# An antibody Fv against a GIY-YIG domain

Near the C terminus of this target, a tryptophan offers its broad indole ring from a loop. It belongs to a site that also takes in strands, helices and the N-terminal tail of a GIY-YIG domain-containing protein from the Bacteroidota/Chlorobiota group. All structures and outcomes here are predictions, and none comes from an experiment.

Target sequence: MPKLTSYSVYMLSNVHRSVFYVGVTSDLMRRIWQHKSGEGGKFTSSYKCHLLLYYEAYAHISRAIEREKNLKNWHREWKINLIKQENPEMKDLAADWYN

Starting Fv: VH: QVQLVQSGAEVKKPGSSVKVSCKASGGSSSALLWGWVRQAPGQGLEWVGSVLEFLGIINYARKFQGRVTITADKSSNIAYMELTSLRFEDTAVYYCARTEHSDGDVISPLRYFYFDVWGQGTTVTVSS VL: QSALTQPPSASGSPGQSVTISCTGTYNDPGSRFYVSWYQQHAGKVPKLMIFEVNKRPSGVPDRFSGSKSGNTASLTVSGLQAEDEADYYCSSRKGYSLKLVFGGGTKLTVL

Backbone model:
Amino acid sequence: MPKLTSYSVYMLSNVHRSVFYVGVTSDLMRRIWQHKSGEGGKFTSSYKCHLLLYYEAYAHISRAIEREKNLKNWHREWKINLIKQENPEMKDLAADWYN
Amino acid sequence: QVQLVQSGAEVKKPGSSVKVSCKASGGSSSALLWGWVRQAPGQGLEWVGSVLEFLGIINYARKFQGRVTITADKSSNIAYMELTSLRFEDTAVYYCARTEHSDGDVISPLRYFYFDVWGQGTTVTVSS
Amino acid sequence: QSALTQPPSASGSPGQSVTISCTGTYNDPGSRFYVSWYQQHAGKVPKLMIFEVNKRPSGVPDRFSGSKSGNTASLTVSGLQAEDEADYYCSSRKGYSLKLVFGGGTKLTVL
Repeated sequence: MPKLTSYSVYMLSNVHRSVFYVGVTSDLMRRIWQHKSGEGGKFTSSYKCHLLLYYEAYAHISRAIEREKNLKNWHREWKINLIKQENPEMKDLAADWYN
Repeated sequence: QVQLVQSGAEVKKPGSSVKVSCKASGGSSSALLWGWVRQAPGQGLEWVGSVLEFLGIINYARKFQGRVTITADKSSNIAYMELTSLRFEDTAVYYCARTEHSDGDVISPLRYFYFDVWGQGTTVTVSS
Repeated sequence: QSALTQPPSASGSPGQSVTISCTGTYNDPGSRFYVSWYQQHAGKVPKLMIFEVNKRPSGVPDRFSGSKSGNTASLTVSGLQAEDEADYYCSSRKGYSLKLVFGGGTKLTVL
């Protein structure tokens, strides 16, 4: 299927919402599948960060990388506040992407 | 300024299939959402399905699942909706519609589900 | 059955204000309930009037405004004019899914 070229900055958590991960990707749907399958990398596999709580997309990779760096440095409370602006129940936004 | 031009009216028998096309011309070639909405005579608007181009995902309304196929060809800028096993109640005007991508950077997971450009509609009549 | 409930009709006199409601069954305690509104004159294609709750596309008069409270969105048409007589539909995402839903529509009559 056709796909708009974009670069996503995203946040994952474990089922308890106690551990957060920030990443950037050119293919959000594929990357989240990798994380959910345990093939996303050492950190998310070890801490079981498989729930997608937040994402943003950019047309330009440099802006996405800059945002990812900024969000990685944010305090946990700031990340939670950002997530809750659009996802107040902190639900897995990708829960039905792969049916 | 984008224009959506749809294929012409179709008269079909029950049990057959219809494939409606929608060509986008002018304006940006990028869309966030390219969808199909139908309206039976005297009835309201009903979402059939959409391609979410940001993710490359196609979604269908539950009642059409298994009978509808939506595709889009970015190189020709044409979208298609095919509806199979037609029934009398599928008689409707079928609109294609799009959410045009601006040069904005941030795409909220909950914000862009609206249609700002609409095609002229394609009347599909299912009769014996 | 629609997941968005609208009154089937509404009416007002020229110059007055009319508000059309759109209530979701998906409880949304905040910003996730993003609603758009469409106007459809008889025999015409729908036209986007409001998106993201309260934003107007270019060319839509500012007498059309949108708001929300909880899981209820409202379209307000102030300074009602004869050409505002049309069907109005709300639309949103269905919960946190990638699916859309339309309300059943409201026929606005200008008296």

Numbering runs sequentially along each chain, with no antibody scheme. Binder residues carry VH or VL, and residues without a prefix are the target's. Each variant is compared with its parent, the best design so far.

## CDR-H2 and its surroundings

What happens with VH F54Q+R111L, in CDR-H2 and CDR-H3? The variant is far inferior by the score. In the parent, VH F54 rests against Y55 and A57, and VH R111 forms a salt bridge with E86. The variant cannot be placed reliably on the target. Losing either the ring or the charge could be responsible.

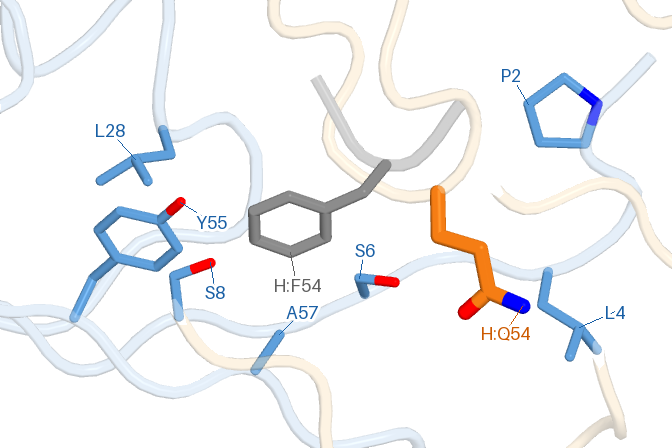
VH F54Q near L28, Y55 and A57, with the old side chain gray, the new one orange and target residues blue. Dashes in these pictures mark polar contacts in a single prediction; the discussion ignores those that don't recur across predictions.

How does VH E53Y+I57R, both in CDR-H2, fare? Predicted binding is improved. VH E53 only grazed the N-terminal tail, whereas the tyrosine lies against P2 and makes a backbone-to-backbone hydrogen bond with L4. The arginine keeps the isoleucine's contacts with M29 and W97 and adds hydrogen bonds to the backbone of D96 and W97. Either could help, and both are carried forward.

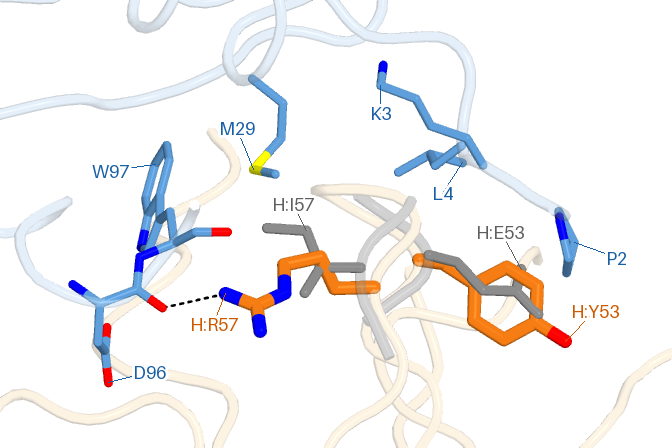
VH E53Y+I57R with P2, L4, M29, D96 and W97.

## The heavy-chain loops along the strand and tail

Does VH S108Y, in CDR-H3, make a difference? It is predicted to be neutral. The serine has no stable partner here, and the tyrosine reaches E56. That extra contact brings no clear gain, so the parent stays.

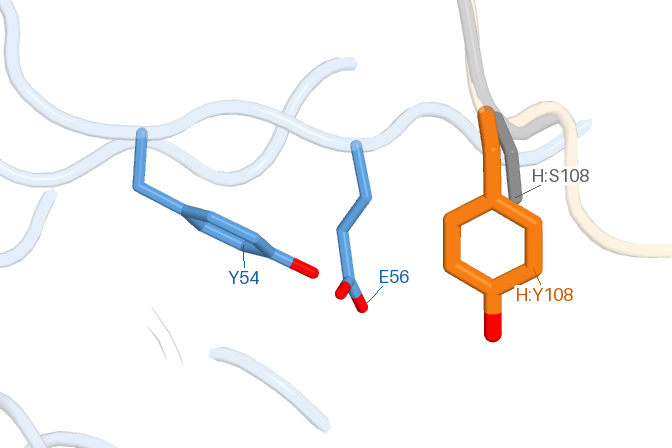
VH S108Y beside Y54 and E56.

What about VH L32Y+R57I+V106P, one change in each heavy-chain CDR? The modelled interaction gets weaker. VH Y32 leans on L4, which the leucine hardly reached, and VH P106 meets Y58 as the valine did. VH I57 retains M29 but gives up W97 and the backbone hydrogen bonds. That loss is visible, but a bulkier CDR-H1 or a stiffer CDR-H3 could also be the cost.

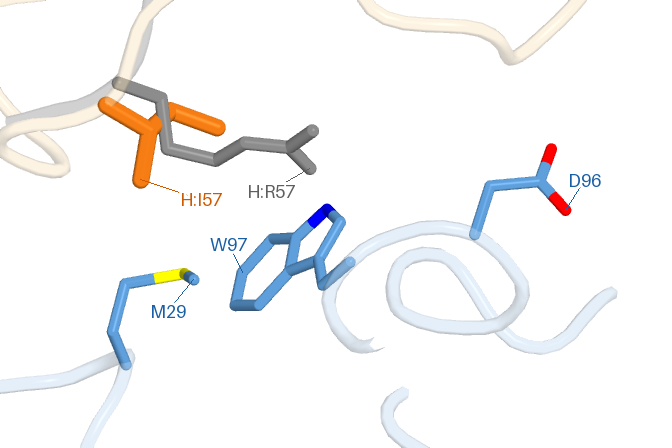
VH R57I with M29, D96 and W97.

Where does VH S30R+Y53E+I107F, again spanning all three loops, lead? It underperforms in silico. VH R30 turns a marginal contact into packing on L4 and a hydrogen bond to the T5 backbone. VH F107 keeps the isoleucine's packing and backbone pairing with A57. VH E53, however, lets go of P2 and L4, plausibly because a charged side chain suits that nonpolar patch poorly.

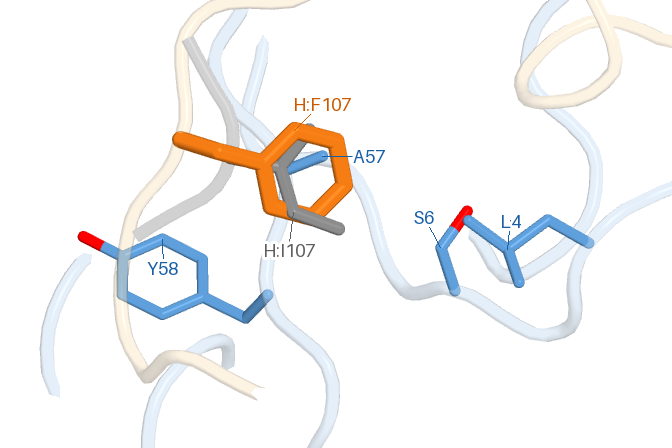
VH I107F near L4, S6, A57 and Y58.

## Aromatic contacts and the rim

What follows from VH F54Y in CDR-H2 + VL Y96H in CDR-L3? Predicted binding is reduced. VH F54 touches L28, Y55 and A57, but the tyrosine holds only A57 of these and picks up S6, perhaps displaced by its hydroxyl. VL Y96 spans N87, K91 and L93, while the smaller histidine reaches just K91. Both sites lose packing, so neither can be singled out.

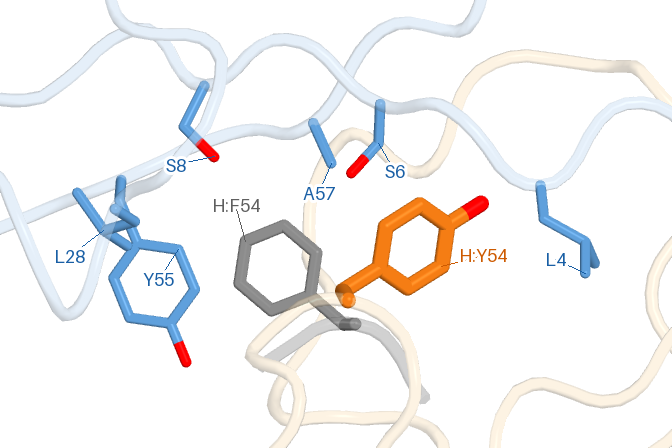
VH F54Y among S6, L28, Y55 and A57.

How does VH Y53F+G104P, in CDR-H2 and CDR-H3, behave together with VL Y96D? The combination is predicted to be strongly deleterious. VH F53 packs against P2 and L4 without the backbone hydrogen bond. VH P104 gains a backbone bond with A59, which the glycine only brushed. VL D96 trades the tyrosine's broad contact for a salt bridge with K91, and VH F54 slips off L28. The new polar bonds apparently cannot repay the lost contacts or the glycine's lost flexibility.

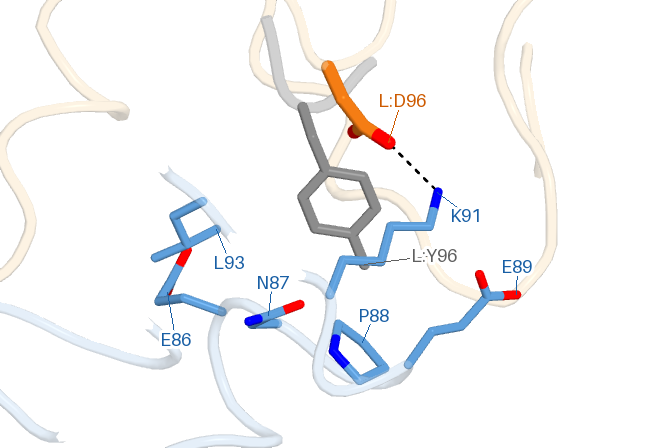
VL Y96D with N87, K91 and L93.

What does VH R57I do alone? Predicted binding is essentially unchanged. Again the isoleucine keeps M29 and loses the links to D96 and W97, so these seem to add little. This points to VH E53Y as the source of the earlier gain, and suggests that VH L32Y or V106P contributed to the three-change loss. The parent keeps its arginine.

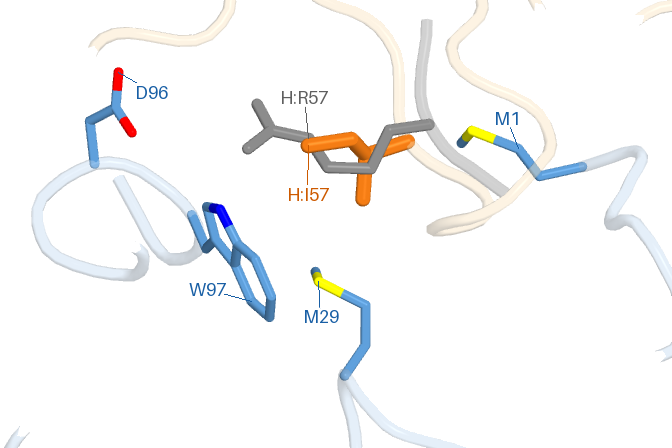
VH R57I near M29, D96 and W97.

And VL R32Y, in CDR-L1? It is about level with the parent by the score. The arginine lies against E86, while the tyrosine finds no lasting contact. This rim position seems to contribute little, and the change is not kept.

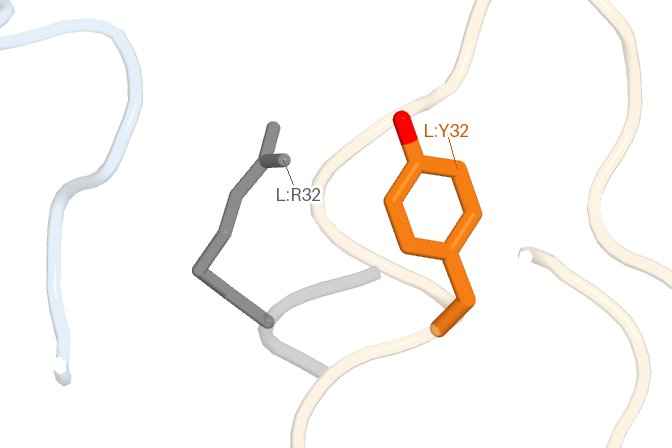
VL R32Y, with the old binder laid onto the new pose and no target residue close enough to draw.

## The N-terminal tail and E86

What comes of VH Y53W in CDR-H2 + H101F+L110S in CDR-H3? The modelled interaction gets much stronger. The tryptophan preserves the P2 contact and L4 backbone bond, while VH V51 now meets M1 and VH A72 and K74 meet P2. VH F101 extends the histidine's L4 contact to A59. VH S110 replaces leucine packing on E86 with hydrogen bonds, although VL Y34 loses E86 and VH L55 loses L28.

Nonpolar rings by the tail and a polar group by the glutamate make chemical sense, but the credit cannot be divided. All three changes enter the parent.

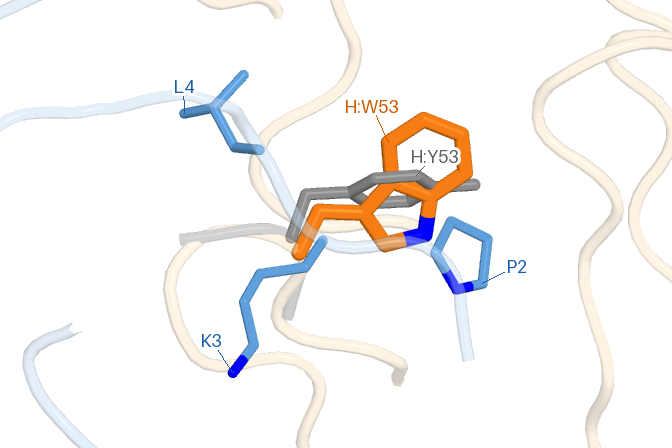
VH Y53W with P2, K3 and L4.

How does the new parent take VH R57K+F101Q + VL R32N? This variant is inferior by the score. VH K57 keeps W97 but loses M29 and the backbone bonds. VH Q101 abandons L4 and A59, while VL N32 touches E86 and P88 just as the arginine did. Since VH 57 and VL 32 tolerated other changes, the missing VH F101 ring is the likeliest cause.

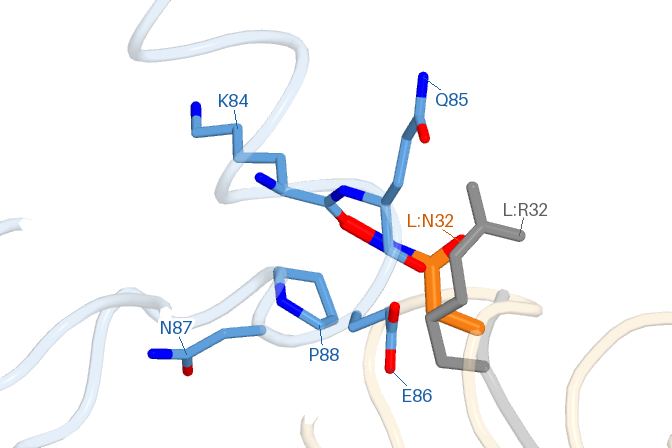
VL R32N near E86, N87 and P88.

What does VH S108Y do in this background? It outperforms the parent in silico and is kept. Here the serine hydrogen-bonds to E86, and the tyrosine exchanges that for contact with E56. Meanwhile VH R111 gains packing on E86, and VL Y34 recovers its hydrogen bond there. The same E56 contact was neutral before, so the benefit probably depends on how neighbouring residues settle around E86.

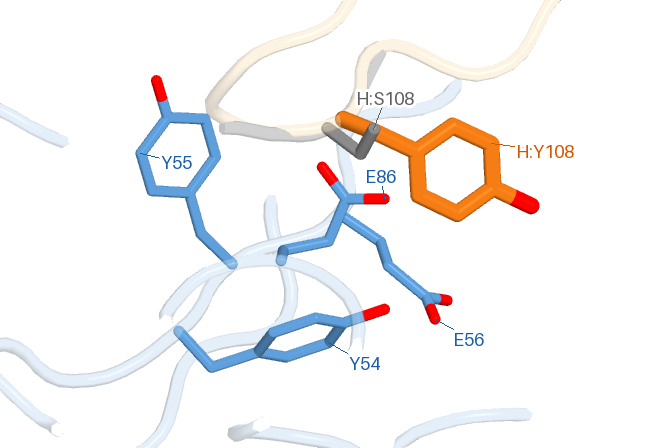
VH S108Y with Y54, Y55, E56 and E86.

## The surface around Y55

What is the effect of VH P109V, in CDR-H3? Predicted binding is sharply reduced. The proline nestles among Y54, Y55, E86 and L93, whereas valine touches only Y55. VH S110 also loses its backbone bond to E86, and VH R111 its packing there. Valine is similar in size, so the proline ring probably matters for shaping the loop as well as filling the space.

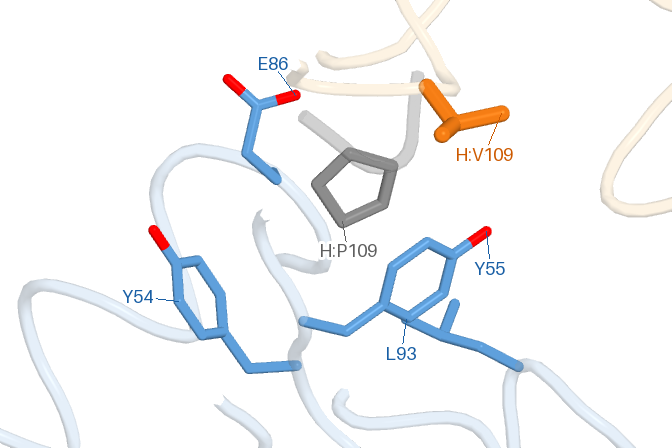
VH P109V among Y54, Y55, E86 and L93.

How does VH L32Y+F54L+S110P, across the three heavy-chain CDRs, compare? It underperforms badly in silico. VH Y32 loses even the leucine's faint touch on L4, and VH L54 keeps A57 but not L28 or Y55. VH P110, with neither a hydroxyl nor a backbone NH, drops the bonds to E86, and neighbouring VH P109 comes away from Y54, E86 and L93. Damage at either VH 54 or VH 110 could explain the result.

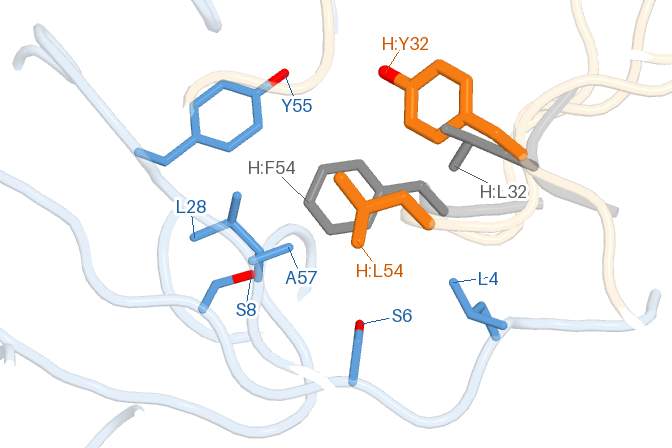
VH F54L+L32Y near L4, L28, Y55 and A57.

What about VH L55Y+P109F, in CDR-H2 and CDR-H3? The pair is predicted to be highly deleterious. In the parent, VH L55 sits against M29 and W97, and VH P109 occupies its niche by Y55. The variant yields no trustworthy pose. Removing the proline could suffice, as the valine suggests, so the effect of VH L55Y remains unknown.

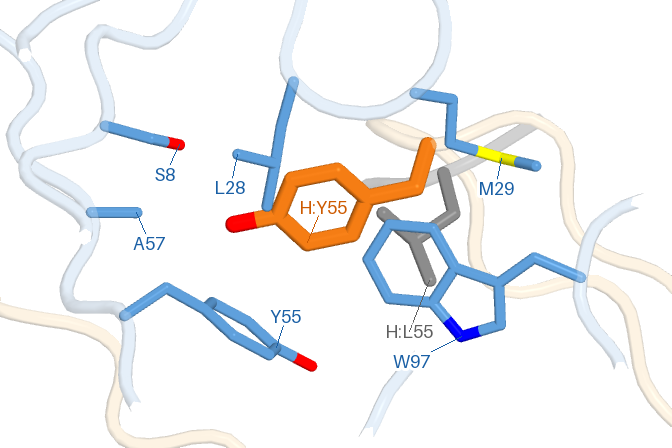
VH L55Y near L28, M29 and W97.

## The whole interface

The best design carries VH E53W+I57R+H101F+S108Y+L110S and an unaltered VL. It is far superior to the start by the score, and its interface is predicted with confidence.

Best design: VH: QVQLVQSGAEVKKPGSSVKVSCKASGGSSSALLWGWVRQAPGQGLEWVGSVLWFLGRINYARKFQGRVTITADKSSNIAYMELTSLRFEDTAVYYCARTEFSDGDVIYPSRYFYFDVWGQGTTVTVSS VL: QSALTQPPSASGSPGQSVTISCTGTYNDPGSRFYVSWYQQHAGKVPKLMIFEVNKRPSGVPDRFSGSKSGNTASLTVSGLQAEDEADYYCSSRKGYSLKLVFGGGTKLTVL

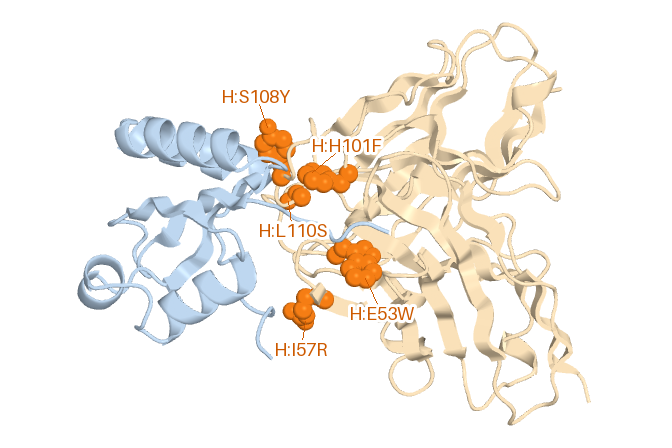
The final complex, with the target pale blue, the binder pale orange and side chains that differ from the start as orange spheres.

The predictions favor proline at VH 109, against Y54, Y55, E86 and L93, and a single change supports this directly. Around it, they favor tyrosine at VH 108 by E56, at least in the later background, and hydrogen-bonding partners for E86: VH S110, VH R111 and VL Y34.

They also favor aromatic rings at VH 53 and VH 101 near the tail, phenylalanine at VH 54 against L28, Y55 and A57, and tyrosine at VL 96 by K91. Most of that evidence comes from combined changes. VH I107 pairs with the A57 backbone and VH L55 covers M29 and W97, while VH 57 and VL 32 appear more permissive.

The models argue against replacing VH P109, putting proline at VH 110, altering VH F54, or trading the rings at VH 53, VH 101 and VL 96 for polar side chains, even when a new salt bridge appears.